# Editing a nanobody against MtaR

The target is MtaR, a bacterial LysR-family regulator of methionine biosynthesis and transport, possibly represented here by a single domain.

Target sequence: MTLQQLKYAIEVANRGSMNEAAKRLFISQPSLSNAMKDLEEELRITIFERTNKGISLSKEGAEFLAYARQVVEQAELLEARYLNAKPSPQHFSVSTQTMRSR

Starting nanobody, numbered sequentially along the chain: QVKLQESGGGLVQPGGSLRLSCASSVPISTIEIMGWYRQAPGKQRELVAGINSSRLTSYADSVKGRFTISRDDAKNTVFLQMNSLTTEDTAVYYCNAKKLTGSGLYDYWGQGTQVTVSS

A model of the two together, with the target as the first chain:
């Protein structure tokens, strides 16, 4: 299980379409589909179900993605702490005040 | 927070070349997609070129064969080589970074750099 697989699963869920997620990620649809299949096989669950409108989350998939979003968020905090800013010991710089509305 | 700084814009004659650079405040290896967009006066911002972490590229039809996007992960920099420029290429060029977050794909934008193609 990789951080990239979790990130991909989040984007697939947000689009409701493997093809649209692949377009936004600049990867082929077969590559994205295989990455999701590998994740599902490793976890021994079905995350995504095909529907008439595209794909949706299974019950197990919705639970899994709730954890996956938290894992990705914690990884972002680690990157921010150790990779992105070193203004002085242990300080986080907020220099883009006009960009703070998210 | 991803901060992006463009450079290399300016005034150039038709048929000329420019190379744009975009420096990232964070390792671009942590960013899923880097790209260039442009906006001409009175027009919508449009994709020019994009490159993902596996160096797979995408180009707008209007620039294929003339523009080349590349990345240097060691320098945290993305480049746009622009050749055979025409007046229709006159625009503000913006660097873009798309990062996958817990909420999905999020966009960061640079300030933009002006490219003016005129005689």
């Amino acid at each position: 299980m990789t951080l990239q697989q979790l990130k991909y699963a989040i984007e697939v869920a947000n689009r409701g379409s493997m093809n649209e997620a692949a377009k936004r990620l600049f990867i082929s649809q077969p590559s994205l589909s295989n990455a999701m299949k590998d994740l599902e096989e490793e976890l021994r669950i079905t995350i995504f179900e095909r529907t008439n409108k595209g794909i949706s989350l299974s019950k197990e998939g919705a639970e899994f993605l709730a954890y996956a979003r938290q894992v990705v968020e914690q990884a972002e905090l680690l990157e921010a702490r150790y990779l992105n800013a070193k203004p002085s010991p242990q300080h986080f710089s907020v220099s883009t005040q006009t960009m703070r509305s998210r | 927070q991803v901060k992006l700084q463009e450079s290399g814009g300016g005034l150039v004659q038709p048929g000329g070349s420019l190379r744009l650079s975009c420096a990232s405040s964070v390792p671009i290896s942590t960013i899923e997609i880097m790209g260039w967009y442009r906006q001409a006066p009175g027009k919508q911002r449009e994709l020019v070129a994009g490159i993902n972490s596996s160096r797979l590229t995408s180009y707008a039809d209007s620039v294929k064969g003339r523009f080349t996007i590349s990345r240097d992960d060691a320098k945290n920099t993305v480049f746009l080589q622009m050749n055979s420029l025409t007046t229709e290429d006159t625009a503000v060029y913006y660097c873009n970074a798309k990062k996958l977050t817990g909420s999905g794909l999020y966009d960061y934008w640079g300030q933009g750099t002006q490219v003016t193609v005129s005689s």

All structures and changes in binding described here come from a computer model's assessment of predicted interfaces, and none is measured.

## 1. Y106F

Y106F is predicted to be tolerated, with no appreciable change in binding. The edit removes a hydroxyl group from an aromatic side chain in the binder's CDR3. Neither ring makes a lasting contact with the target, so there is probably little to gain or lose. The starting sequence remains the best design so far.

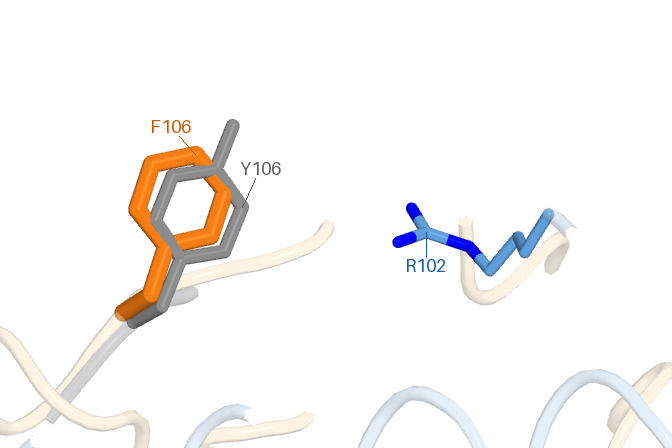
Y106F with target R102; close-ups show the old side chain in gray, the new one in orange and target residues in blue. Only one of the repeated predictions is pictured each time, with dashes for its possible hydrogen bonds; a bond that most other predictions lack is treated as absent in the text.

## 2. G102N

The prediction for G102N is also neutral. In CDR3, the backbone of G102 forms hydrogen bonds with target R69 and E76. Asparagine keeps both and adds side-chain packing against target R69, V72 and E73. There is evidently room for a side chain, but extra contact does not automatically make a better design. The edit is not kept.

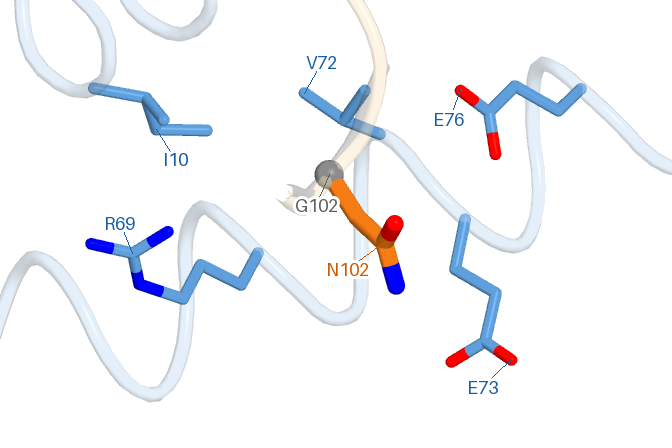
G102N with target I10, R69, V72, E73 and E76.

## 3. G50N/L100Y

Together, G50N/L100Y are predicted to impair binding. L100, in CDR3, lies against target K7, Y8, E11 and L25, whereas tyrosine retains only K7 and L25. In CDR2, N50 packs against target F26, which glycine only grazes.

The changes spread beyond the edited sites. Binder N52 loses its hydrogen bond to the target F26 backbone, and G102 loses its bond to target E76. New contacts from binder P27 to target N84, and from L105 and D107 to target R24, do not compensate. A flat ring may fit the leucine site poorly, but either edit could be responsible, and both are dropped.

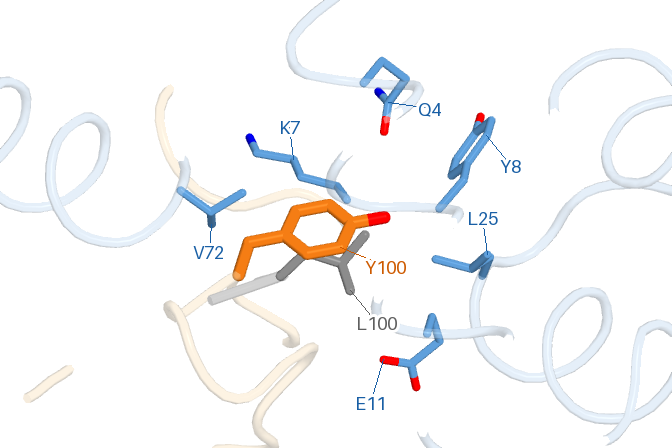
L100Y with target Q4, K7, Y8, E11, L25 and V72.

## 4. I33F/Y106R

The variant I33F/Y106R is predicted to improve binding. In CDR1, I33 touches target L25 and F26, while phenylalanine touches only F26. The binder's other contacts with that target ring also shift: framework L47 and CDR3 K98 now pack against it, in place of CDR2 N52 and S58.

R106, like the tyrosine before it, has no persistent target contact. Repacking around target F26 is a plausible source of the gain, but the edits are not tested separately. Both are carried forward into the best design so far.

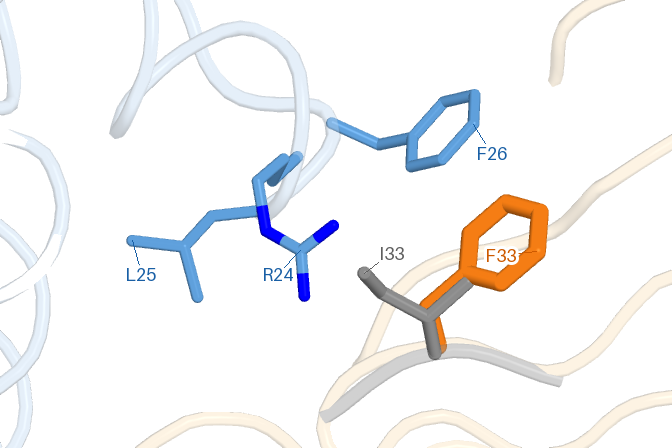
I33F with target R24, L25 and F26.

## 5. T30K/G104W

T30K/G104W is predicted to be severely damaging, and the model cannot place this variant reliably on the target. Before the edits, T30 in CDR1 rests against target E79, and G104 in CDR3 lies just within reach of target I10, E11 and N14.

Lysine might seem a good partner for that glutamate, but the largest side chain is being introduced at the same time where glycine sits close to a helix. Crowding is a reasonable guess, though there are no dependable new contacts to confirm it. Neither edit is kept.

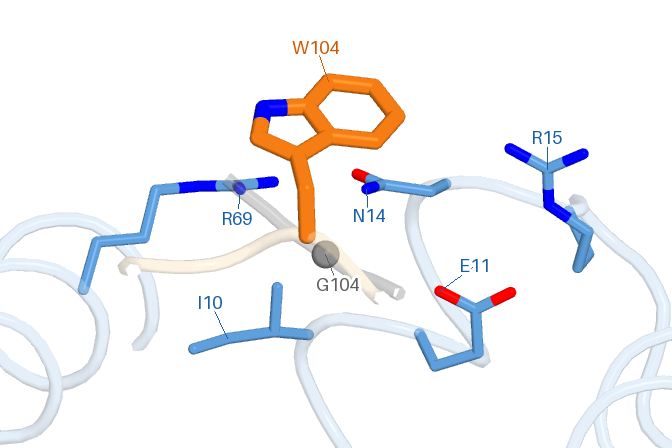
G104W, overlaid on the earlier design's pose, with target I10, E11, N14, R15 and R69.

## 6. T30E/G104L

A large predicted impairment also follows T30E/G104L, again with no trustworthy binding arrangement. Glutamate at binder position 30 would bring a negative charge near target E79, and leucine would add bulk at position 104.

Opposite charges at position 30 have now given the same result, so charge alone is an unlikely explanation. Both variants lengthen that side chain and remove a glycine that may provide clearance or backbone flexibility. The two effects cannot be separated, and T30 and G104 stay.

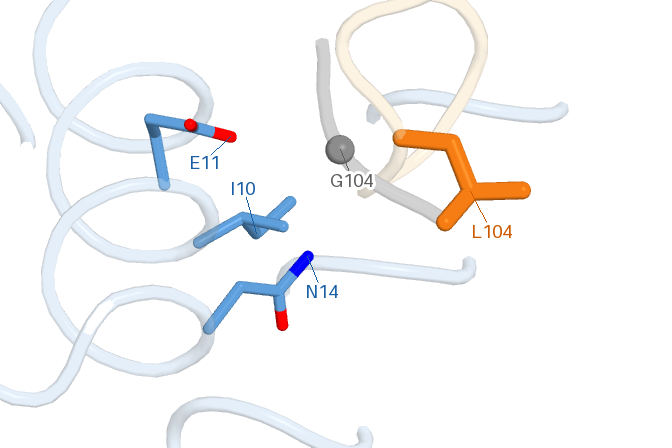
G104L, overlaid on the earlier design's pose, with target I10, E11 and N14.

## 7. S58K

On its own, S58K is predicted to be tolerated without a clear benefit. This CDR2 serine now only brushes target F26, while lysine packs against it, plausibly through the hydrocarbon part of its long side chain. A backbone hydrogen bond also appears between binder S25 and target A85. These additions are not enough to displace the best design so far.

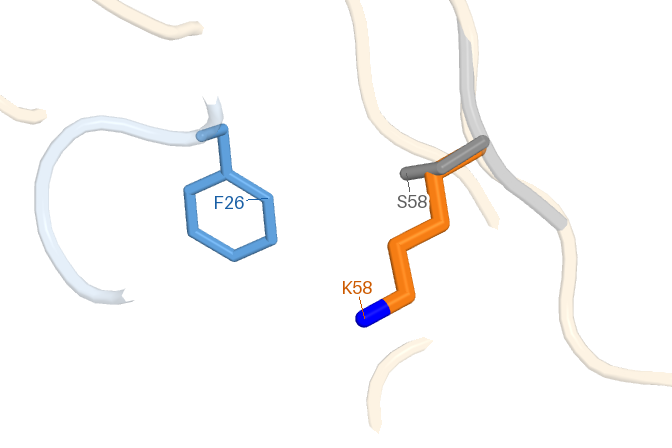
S58K with target F26.

## 8. L100P/L105F

The CDR3 pair L100P/L105F is predicted to impair binding severely, leaving no reliable model of the complex. L100 normally contacts target K7, Y8, E11 and L25. L105 packs against target R24 and L25 while its backbone forms a hydrogen bond with target E11.

Proline restricts the backbone and lacks an amide hydrogen, and phenylalanine is broader and more rigid than leucine. Either could disturb the fit of this loop. Both leucines are retained.

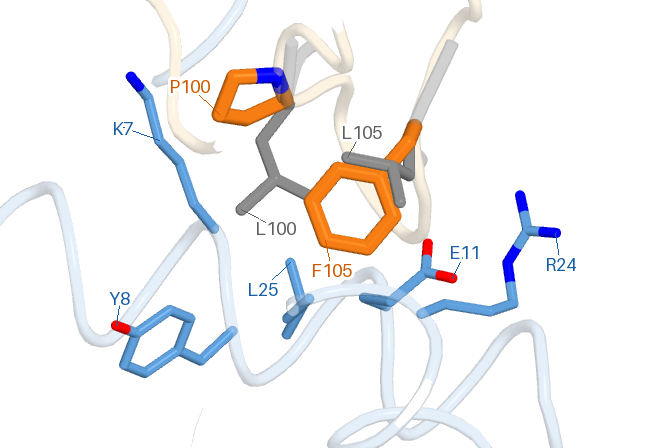
L100P/L105F, overlaid on the earlier design's pose, with target K7, Y8, E11, R24 and L25.

## 9. E32W

E32W, in CDR1, is predicted to be damaging. The glutamate forms a salt bridge with target K7. Tryptophan gives that up, instead packing against target Y8, L25 and I27 and forming a hydrogen bond with the L25 backbone.

Meanwhile, binder L100 loses contact with target Y8 and E11. The large ring appears to make its own contacts at the expense of both a charge pair and a neighbor's fit. E32 is kept.

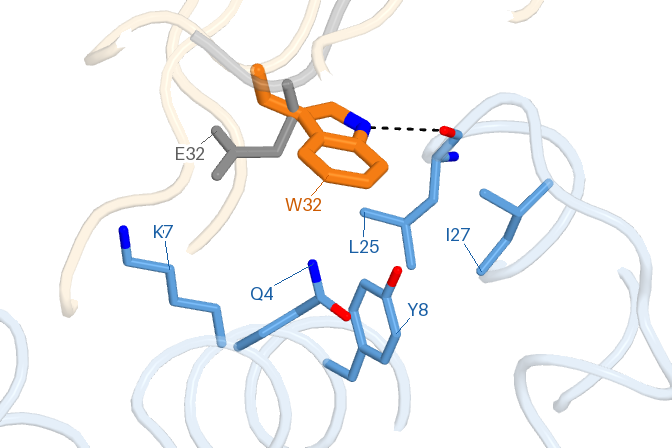
E32W with target Q4, K7, Y8, L25 and I27.

## 10. T30N/L100Q

With T30N/L100Q, the predicted damage is severe, and no convincing placement on the target emerges. Asparagine replaces the branched threonine beside target E79. Glutamine puts a polar amide where leucine meets target Y8, L25, K7 and E11.

Burying an amide without suitable hydrogen-bond partners is costly, which could explain the result. However, every variant that changes T30 has also fared badly, always alongside another edit, so the cause remains open. Both edits are discarded.

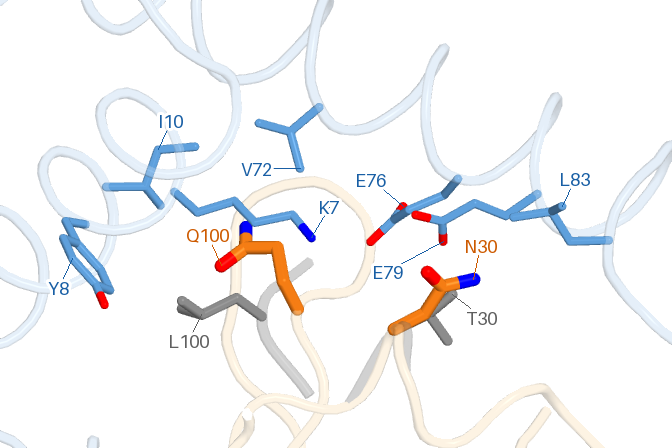
T30N/L100Q, overlaid on the earlier design's pose, with target K7, Y8, I10, V72, E76, E79 and L83.

## 11. F33V/S58K

Combining F33V/S58K is predicted to be advantageous. The smaller valine contacts both target L25 and F26, and K58 again packs against F26. Binder E32 gains contact with target L25, while N52 returns to target F26 and K98 leaves it.

Because S58K alone is neutral in the same background, the gain points to F33V, either by itself or in cooperation with the lysine. A compact hydrophobic side chain may let its neighbors settle more closely around the target loop. This variant becomes the best design so far.

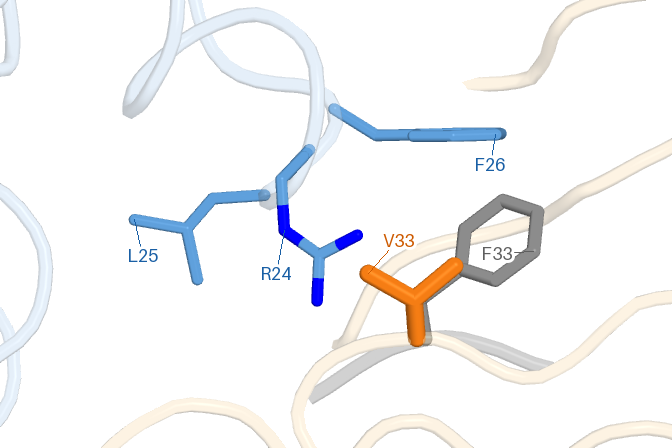
F33V with target R24, L25 and F26.

## 12. S53D/D107E

Predicted binding is essentially unchanged by S53D/D107E. In CDR2, S53 has no lasting target contact, and aspartate only just reaches target Q4. In CDR3, the longer E107 loses the salt bridge that D107 makes with target R24, and binder L105 loses contact with target L25.

The contacts do not explain why these losses are tolerated, though they suggest that this salt bridge is dispensable here. Neither edit is adopted.

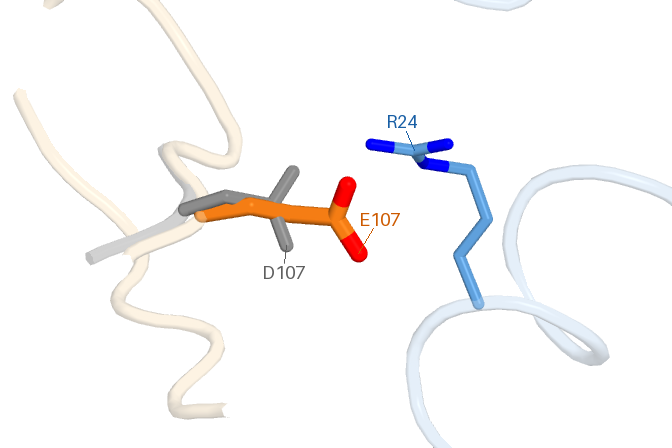
D107E with target R24.

## 13. T101D/L105H

T101D/L105H, both in CDR3, is predicted to be highly damaging. T101 packs against target E76, whereas aspartate has only marginal contact with target V72 and E76 and brings one acid near another. H105 forms hydrogen bonds with target E11 and R24 but loses leucine's packing against target L25.

Binder L100 also loses target Y8, E11 and L25. Small gains at binder E32 and N52 apparently cannot offset this erosion of hydrophobic contact. The variant alone does not show which edit is responsible, and it is set aside.

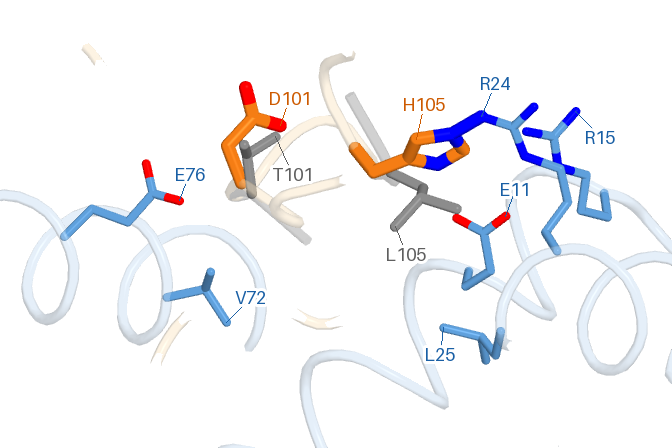
T101D/L105H with target E11, R15, R24, L25, V72 and E76.

## 14. G102N/L105K

For G102N/L105K, the model predicts impaired binding. N102 again packs against target R69, V72 and E73, with backbone hydrogen bonds to R69 and E76. K105 keeps the backbone bond to target E11 and the packing against R24, but no longer packs against E11 or L25, and its positive charge sits near target R15. Binder E32 also loses target L25, and T101 loses target E76.

G102N is neutral in the starting design, so lysine is the likelier cause, although the background has since changed. Neither edit is carried forward.

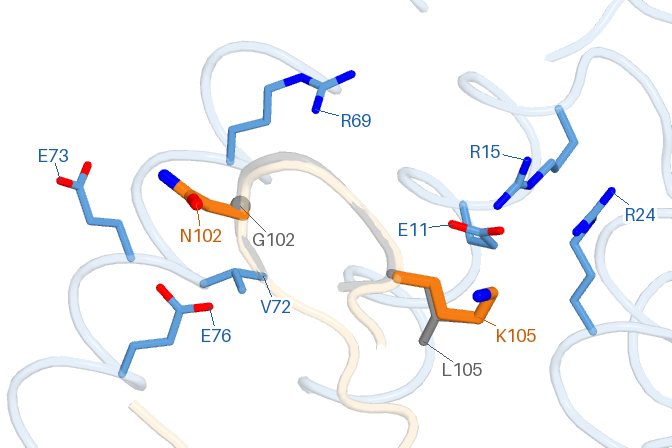
G102N/L105K with target E11, R15, R24, R69, V72, E73 and E76.

## 15. L105H

Even alone, L105H is predicted to impair binding greatly. Histidine forms hydrogen bonds with target R15 and R24, but loses the backbone bond to target E11 and the packing against E11 and L25. Binder E32 shifts from target L25 toward K7, N52 stops packing against target F26, and L100 loses target Y8.

This edit is therefore sufficient to cause a loss as large in kind as that of variant 13. Leucine's shape and nonpolar surface seem to support the surrounding interface in a way that new hydrogen bonds cannot replace. L105 stays.

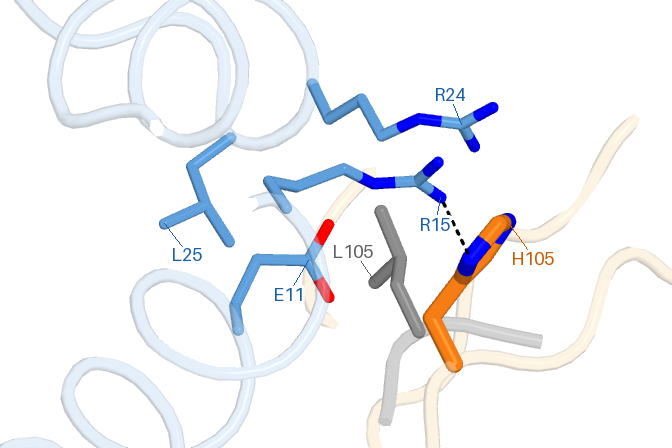
L105H with target E11, R15, R24 and L25.

## 16. K98G

K98G is predicted to improve binding. This CDR3 lysine places a positive charge close to target R24, and glycine removes it, leaving only slight contact. Binder N96 now forms a hydrogen bond with that arginine, N52 bonds to the target L25 backbone, and G102 regains its backbone bond to target E76.

Some packing is lost, from binder E32 to target L25 and from L105 to target E11 and L25, so these particular contacts are not indispensable. Relief of charge repulsion probably drives the gain, perhaps helped by extra room or flexibility. The edit is kept.

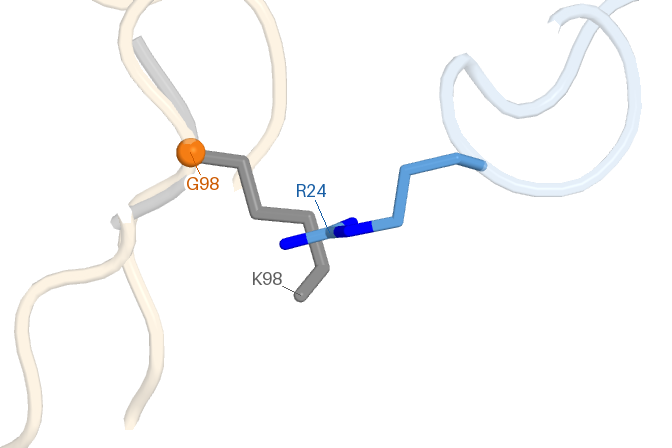
K98G with target R24.

## The final design and what MtaR wants

The best design overall carries I33V/S58K/K98G/Y106R. It is predicted to bind far better than the starting nanobody, and its interface is modelled with confidence.

Final sequence: QVKLQESGGGLVQPGGSLRLSCASSVPISTIEVMGWYRQAPGKQRELVAGINSSRLTKYADSVKGRFTISRDDAKNTVFLQMNSLTTEDTAVYYCNAGKLTGSGLRDYWGQGTQVTVSS

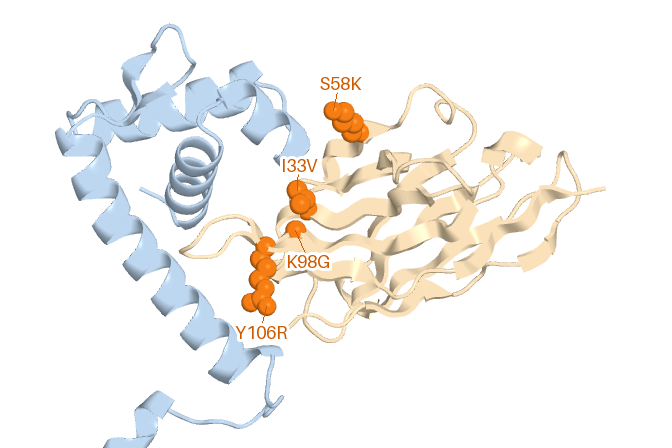
The whole final complex, with the target in pale blue, the binder in pale orange and side chains that differ from the start as orange spheres.

The predictions favor a CDR3 that keeps both leucines: L100 against target K7, Y8, E11 and L25, and L105 against target R24 with its backbone bonded to E11. The evidence is most direct at position 105, since position 100 changes only in paired edits. Between them, T101 packs against target E76, and the backbones of G102 and S103 bond to target R69, E76 and N14. Position 102 also accepts asparagine, while G104 is safest left alone.

Around target L25 and F26, the predictions favor a compact hydrophobic residue at binder position 33, supported by L47, N52 and K58. They also favor an acid at position 32 to pair with target K7. Binder T30 and K99 meet target E79, and V26 and P27 rest against the target L83 and N84 region. Near target R24, the favored arrangement is glycine at 98 with N96 as a hydrogen-bond partner, while the D107 salt bridge appears optional. Position 106 makes no steady contact and accepts varied side chains.

The changes to avoid, according to these predictions, are a positive charge crowding target R24, polar or aromatic replacements for the two leucines, joint changes at T30 and G104, and bulky residues that gain contacts by displacing their neighbors.